The antibody Fv studied here covers one face of a helix, along with the neighbouring strands and loops, on the crossover junction endodeoxyribonuclease RusA from Pseudomonas sp. RIT 411. All structures and binding outcomes below are computational predictions, with no measurements behind them.

Target: MTEILLPWPPSNNTYYRRVGAKTLISEKGRQYTRVVTQLCVVAKLARRDGRLQVVITACPPDRRQRDLDNMLKGLLDALTHGGAWIDDSQIDDLRIVRGPVTAGGTVSIQIEEISA

Starting Fv: VH: EVQLQESGPGLVKPSQSLSLTCTVTGYSITSGYSWNWLRQLPGNKLEWMGYINYEGDTSYNPSLKRRISITRDTSKNQFFLQLNSVTTEDTATYYCARMGEPPFQEMDYWGQGTSVTVSS VL: DIQMTQTTSSLSASLGDRVTISCRASQDIKLKLNWYQQKPDGTVKLLIYYTIVLESGVPSRFSGSGSGTDYSLTISNLDQDDIATYFCQQVYSRTLTFGGGTKLEIK

The predicted pose of the binder on its target:
């Protein structure tokens, strides 16, 4: 089982920007992706080709109400780019859980291969 | 390239006010970031003093709150430090720096620093 | 206020060495730690943010590590240009605080 601690991601609306009919990664999204990529390298993550269970514990920065899924697309895209897996289609079991309020916010990602 | 440069008097008498200017080139202070003042006291003690962000909101170190004011002139792309009622303990090298947004708050560009002595 | 402690105030090492500079926070800062280099002329440069992320243009021989209250900056293959004082900074609380600095000298 692999666990990695990440900074609180930008919301999906902040991670991406609209340019005409296109959706592009924003500067905030690119910075977050660079951070996640370096964190994956330091954690020595090896891309696995098997089926994965991924548990995300989201510890928000304050008590404001937030939908847990508002950060998922950007977060999973950054992890894919960072080499946590080859493709997020490998994820057969995805759970996101709200954790305790933590100053500045944090996200914990637990990755485990599903035994054949 | 973003550059910050401090300017102001190098000598201030006790009980007077210290006023410094940070001139920013290569980025508009209203376009993003927080614009910070810091000082380095004797013994390598770096102290964050406060900032004014791109929207004009301020945040101050509680240890200085009654004495500090940070303002800006957006037409000149400058921001200012005023520290009131100075004592010899305010003798330091003063820096201005640009700071990124949470969660990283990295200070990626610093001025060269300006030495200020508080002496009778 | 969160106190940041760099127990070693001065370090002496040889060219090509590997050194580690420690930084301890008075409480868990959740990886919200940045490292700065101050050259002898007083100029300050960001090295690392969020514990491990190298700023653009910083050589890969610099690396950061740590968690909770204990953090480190490692400099490999020491170079003459690494003569400087190194500061950690927490950005977990609203009042930003720095460590006392570690001066690195090349003998």
């Amino acid at each position: 089982m692999t666990e990695i601690l990440l900074p609180w991601p930008p919301s999906n609306n902040t991670y991406y920007r609209r340019v005409g009919a296109k959706t592009l990664i924003s500067e905030k999204g690119r910075q977050y992706t660079r951070v996640v990529t370096q964190l994956c390298v330091v954690a020595k993550l090896a891309r696995r080709d098997g089926r994965l269970q991924v548990v995300i514990t989201a510890c928000p920065p304050d008590r404001r109400q937030r939908d847990l899924d508002n950060m998922l697309k950007g977060l999973l895209d950054a992890l894919t780019h960072g080499g946590a897996w080859i493709d997020d289609s490998q994820i057969d079991d995805l759970r996101i859980v709200r954790g305790p309020v933590t100053a500045g916010g944090t996200v914990s990602i637990q990755i485990e291969e599903i035994s054949a | 390239e973003v550059q910050l440069q401090e300017s102001g008097p190098g000598l201030v008498k006790p009980s007077q006010s210290l006023s410094l200017t940070c001139t920013v080139t290569g980025y508009s202070i209203t376009s993003g970031y927080s614009w910070n003042w810091l000082r380095q006291l004797p013994g390598n003690k770096l102290e964050w003093m406060g900032y004014i962000n791109y929207e004009g909101d301020t945040s101050y170190n509680p240890s200085l709150k009654r004495r500090i004011s940070i303002t800006r002139d957006t037409s000149k792309n400058q921001f200012f430090l005023q520290l009131n009622s100075v004592t010899t303990e305010d003798t330091a090298t003063y820096y201005c720096a640009r700071m990124g947004e949470p969660p990283f708050q990295e200070m990626d560009y610093w001025g060269q620093g300006t030495s200020v002595t508080v002496s009778s | 206020d969160i106190q940041m402690t760099q127990t070693t105030s001065s370090l002496s090492a040889s060219l090509g060495d590997r050194v580690t500079i420690s930084c301890r926070a008075s409480q868990d800062i959740k990886l919200k730690l940045n490292w700065y280099q101050q050259k002898p002329d007083g100029t300050v440069k960001l090295l690392i943010y969020y514990t491990i992320v190298l700023e653009s243009g910083v050589p890969s021989r610099f690396s950061g590590s740590g968690s909770g209250t204990d953090y480190s900056l490692t400099i490999s293959n020491l170079d003459q240009d690494d003569i400087a004082t190194y500061f950690c900074q927490q950005v977990y609380s609203r009042t930003l605080t720095f460590g006392g600095g570690t001066k690195l000298e090349i003998k």

Binder residues carry H: or L: for the heavy or light chain and are numbered sequentially along each chain. Residues without a prefix belong to the target. Each candidate is built on, and compared with, the current lead, initially the starting Fv.

The first edit, L:Y50G, removes a CDR-L2 ring that rests on P7. The candidate is predicted to bind far worse, with no reliable docking. Glycine probably leaves a cavity beside the proline and loosens the loop.

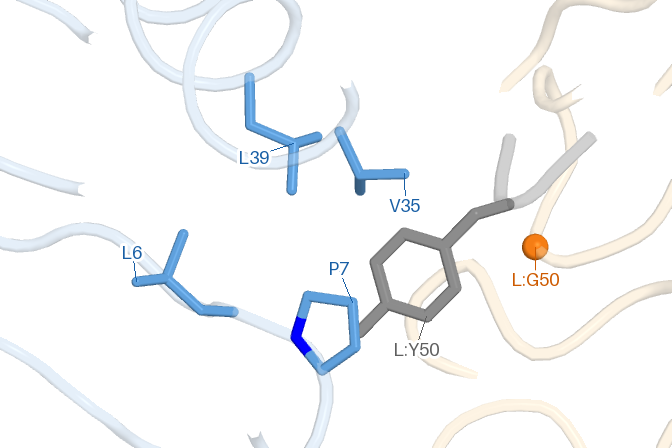
L:Y50G near L6, P7, V35 and L39, with the old side chain gray, the new residue orange and target residues blue. Throughout, dashed lines are the polar contacts of just the one model drawn; the text goes by what most predictions agree on, which may be fewer bonds.

H:E106S/L:I52T changes a CDR-H3 glutamate that hydrogen-bonds to Q31 and a CDR-L2 isoleucine lying against Q38, L39 and V42. Predicted binding is much worse, and the model cannot place the Fv with confidence. Serine may fall short of Q31, or threonine may be too polar for its neighbours.

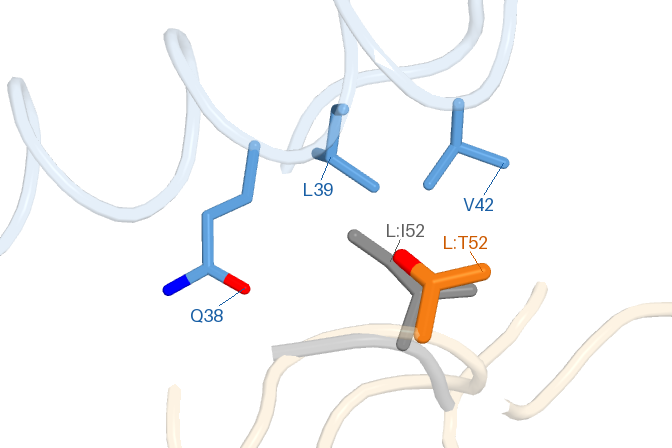
L:I52T beside Q38, L39 and V42.

L:Y49H replaces a framework tyrosine that leans on V35. This candidate is predicted to bind far worse and finds no dependable pose. A smaller, more polar ring plausibly covers the valine poorly.

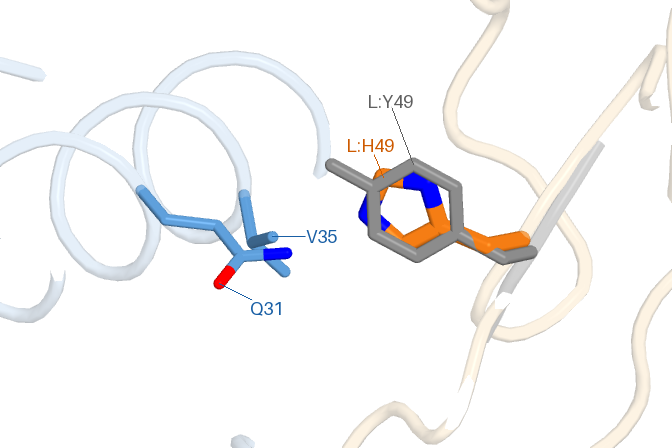
L:Y49H with Q31 and V35.

L:L54Y alters a CDR-L2 residue whose backbone hydrogen-bonds to Q38. Predicted binding is about the same, so the lead stays. Tyrosine keeps the bond, which needs no particular side chain, and adds packing on Q38 to no evident benefit.

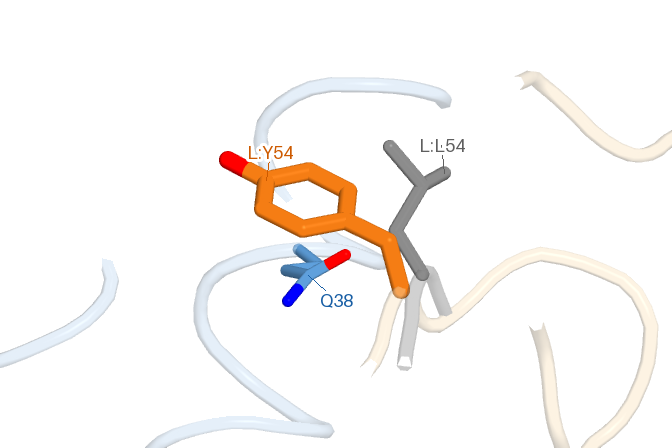
L:L54Y next to Q38.

L:L31V/L:V53N pairs a CDR-L1 leucine that has no steady target contact with a CDR-L2 valine touching V35 and Q38. The pair is predicted to bind much worse, and its placement is uncertain. Asparagine may suit V35 badly, though the other edit could also be responsible.

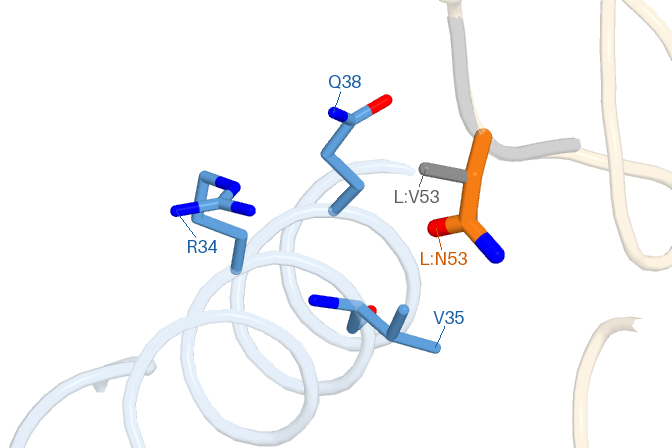
L:V53N, overlaid on the lead's pose, with R34, V35 and Q38.

L:Y92I swaps a CDR-L3 ring that sits on A103. The candidate is predicted to bind better and becomes the current lead. Isoleucine touches the same alanine, so the contacts do not explain the gain.

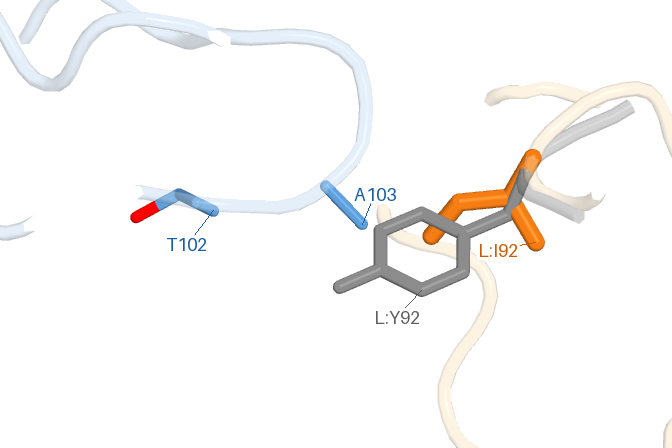
L:Y92I beside T102 and A103.

L:I52V trims one carbon from the side chain facing Q38, L39 and V42. Predicted binding improves, and the edit is carried forward. Valine holds all three contacts, while L:K30 now reaches T106 and L:Y50 reaches V35. The smaller side chain may let the light chain settle closer.

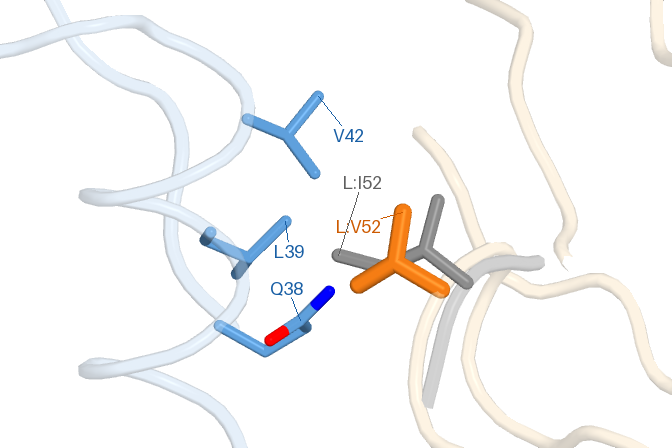
L:I52V against Q38, L39 and V42.

L:K32L/L:I92M replaces the isoleucine on A103 and a CDR-L1 lysine that lies along G104 and hydrogen-bonds to the G105 backbone. The result is predicted to bind worse. Methionine still meets A103, but leucine only grazes A103 and G104, and the contacts of L:K30 with T106 and L:V52 with Q38 disappear. The missing backbone bond is a plausible cause, though neither edit is tested alone.

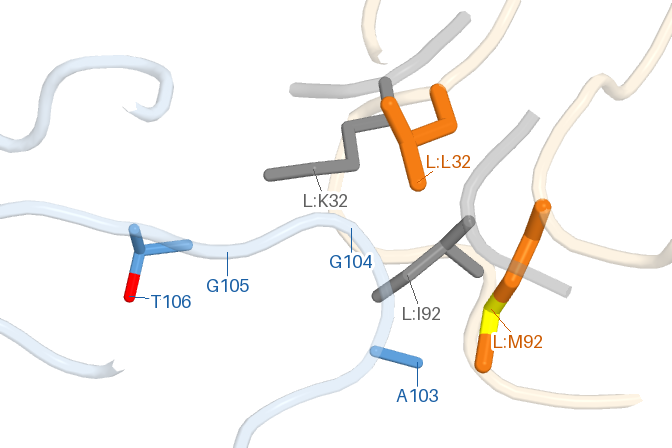
L:K32L/L:I92M along A103, G104, G105 and T106.

H:F104N changes a CDR-H3 ring nestled among P7, Q31 and V35. The prediction is for far worse binding. Asparagine loses P7 and scarcely reaches the other two, suggesting that a small amide cannot fill this largely nonpolar space.

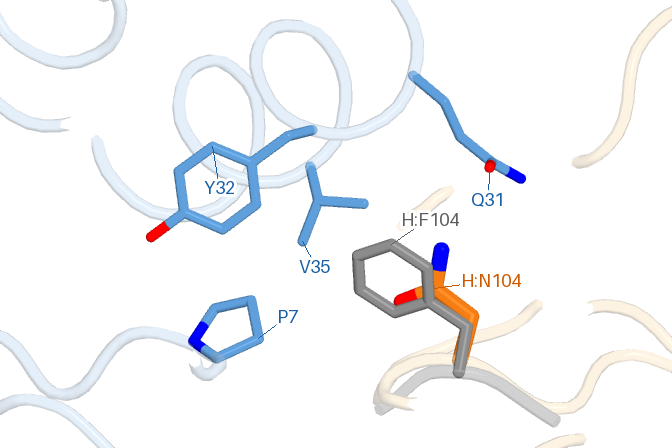
H:F104N among P7, Q31, Y32 and V35.

L:Y49W enlarges the framework ring on V35. This candidate is predicted to bind worse. Tryptophan spreads across Q31, R34 and V35, but H:P103 comes away from P7. With histidine also disfavored, the site seems tuned to tyrosine's size and shape.

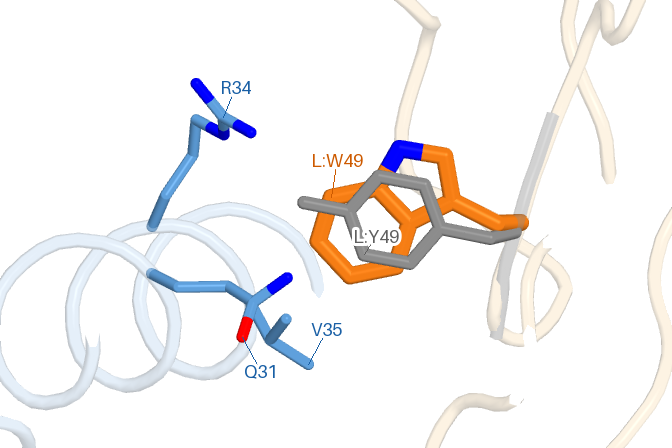
L:Y49W with Q31, R34 and V35.

H:P103R/L:V53T changes the CDR-H3 proline on P7 and the valine against V35 and Q38. Together they are predicted to bind better, and both enter the current lead. Arginine extends over P7, W8, P10 and Y32 and hydrogen-bonds to the backbone of W8 and P9. Threonine rests on R34 and V35, and H:F104 gains Y32. Arginine's reach and hydrogen-bond donors offer an attractive explanation, but threonine may share the credit.

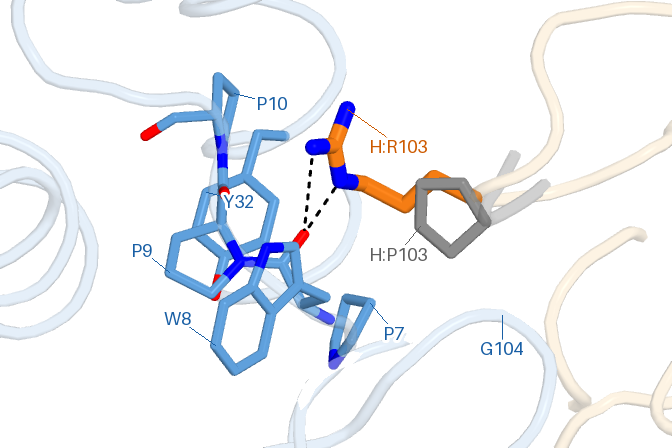
H:P103R near P7, W8, P9, P10, Y32 and G104.

L:V52A further shortens the residue against Q38, L39 and V42. Predicted binding falls sharply, and no convincing pose emerges. Valine seems to mark an optimum, with isoleucine a little bulky and alanine too small to cover the patch.

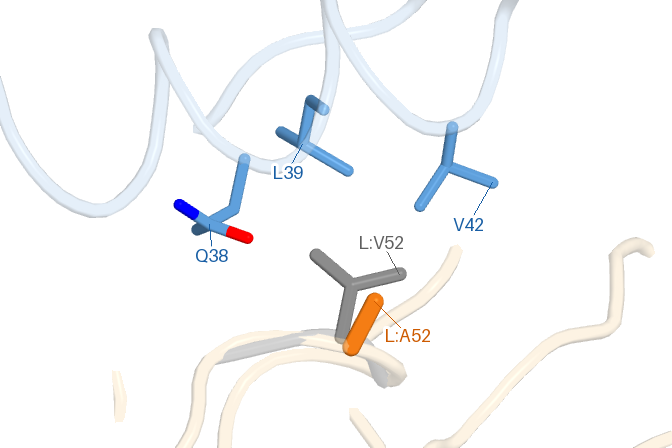
L:V52A, overlaid on the lead's pose, with Q38, L39 and V42.

L:L31W/L:Y50F enlarges a leucine that now touches L5 and removes the hydroxyl from the ring on P7, V35 and L39. The candidate is predicted to bind far worse. Yet phenylalanine keeps those contacts, and tryptophan touches both L5 and L39. The contacts leave the loss unexplained, though crowding or the missing hydroxyl could contribute.

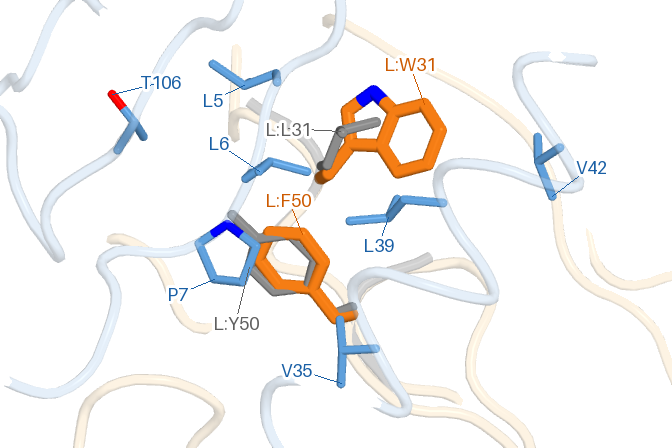
L:L31W/L:Y50F amid L5, L6, P7, V35, L39, V42 and T106.

H:F104Y/L:K32Q alters the ring on P7, Q31, Y32 and V35 and the lysine that meets G104 and G105. Predicted binding is essentially unchanged, and the lead stands. Tyrosine keeps all but Y32, and glutamine bonds to the A103 backbone instead. L:K30 leaves L5, while L:Y49 and L:T53 both lose R34. An aromatic ring and a backbone-binding side chain remain, which may be why the pair is tolerated.

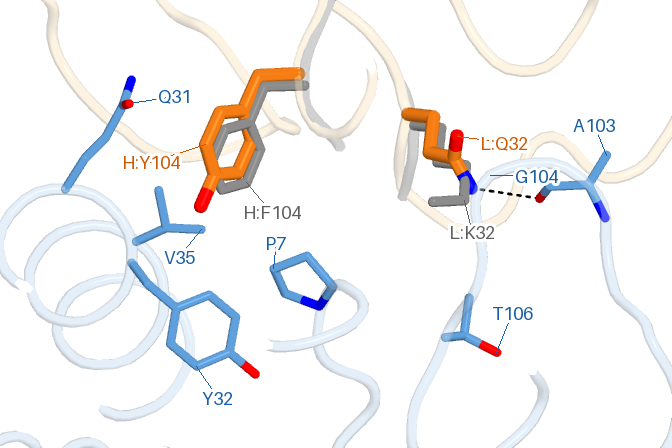
H:F104Y/L:K32Q with P7, Q31, Y32, V35, A103, G104 and T106.

H:F104L puts an aliphatic side chain in place of that same ring. It is predicted to bind much worse. Leucine retains P7, Q31 and V35 but misses Y32, while H:R103 loses P7 and Y32 and L:K30 loses T102. New contacts of H:E101 with K28 and L:Y50 with L6 do not compensate. Since the tyrosine candidate also lacks Y32, the likelier need is a flat ring, which may help position the neighbouring arginine.

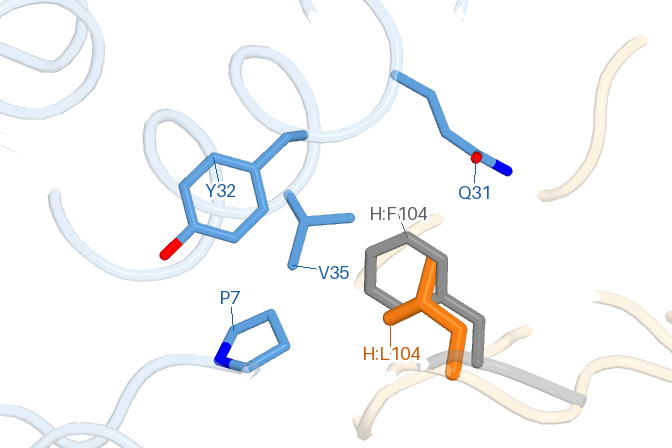
H:F104L among P7, Q31, Y32 and V35.

H:R103I/L:K30R replaces the arginine spanning P7 through P10 and Y32, along with a CDR-L1 lysine on L5 and T102. Far worse binding is predicted. Isoleucine touches only P7 and W8, and the new arginine only T102. L:Y49 loses its bond to R34, although H:E101 gains packing on K28. Isoleucine's inability to replace the backbone bonds probably matters, but the edits are not separated.

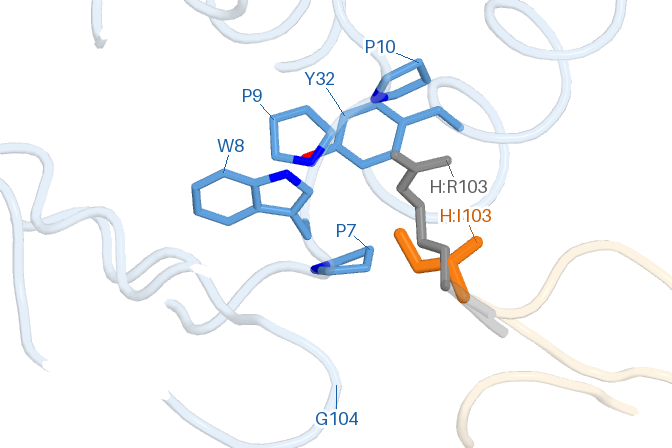
H:R103I near P7, W8, P9, P10, Y32 and G104.

H:E106I/L:L31F changes the glutamate bonded to Q31 and the leucine on L5. This pair is predicted to bind far worse, with no trustworthy docking. Isoleucine's side chain cannot hydrogen-bond, and phenylalanine may crowd its site, so either could be the cause.

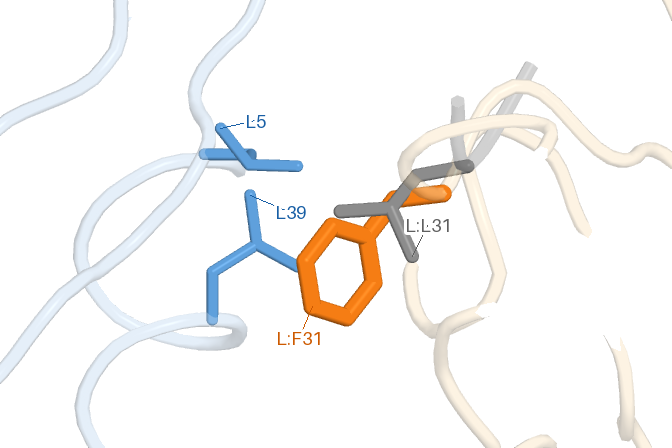
L:L31F beside L5 and L39.

The best design carries H:P103R, L:I52V, L:V53T and L:Y92I. It has a confidently modelled interface and is predicted to bind far better than the starting Fv.

Final Fv: VH: EVQLQESGPGLVKPSQSLSLTCTVTGYSITSGYSWNWLRQLPGNKLEWMGYINYEGDTSYNPSLKRRISITRDTSKNQFFLQLNSVTTEDTATYYCARMGEPRFQEMDYWGQGTSVTVSS VL: DIQMTQTTSSLSASLGDRVTISCRASQDIKLKLNWYQQKPDGTVKLLIYYTVTLESGVPSRFSGSGSGTDYSLTISNLDQDDIATYFCQQVISRTLTFGGGTKLEIK

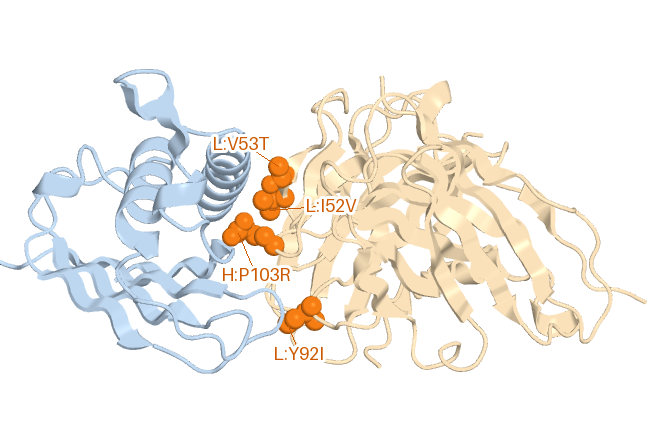
The final complex, with the target pale blue, the binder pale orange and side chains that differ from the start as orange spheres.

Against this target, the predictions favor closely fitted packing on P7 and the helix face, bordered by hydrogen bonds. The core calls for an aromatic ring at H:104, tyrosines at L:49 and L:50 around V35, and valine at L:52 against Q38, L39 and V42. Isoleucine is preferred to tyrosine at L:92, although it makes no steady contact in the final model.

Evidence for the border comes from paired edits and is less certain. It favors arginine at H:103 for the W8 and P9 backbone, together with threonine at L:53, glutamate at H:106 for Q31, and lysine or perhaps glutamine at L:32 for the A103 to G105 backbone. Lysine at L:30 and leucine at L:31 are best kept beside L5.

The predictions argue against hollowing out the core, putting small polar residues on its nonpolar patches, or trading hydrogen-bonding side chains for hydrocarbon ones. Extra bulk is also suspect: the candidates with tryptophan at L:49 or L:31 reach more target residues from those positions, yet are predicted to bind worse.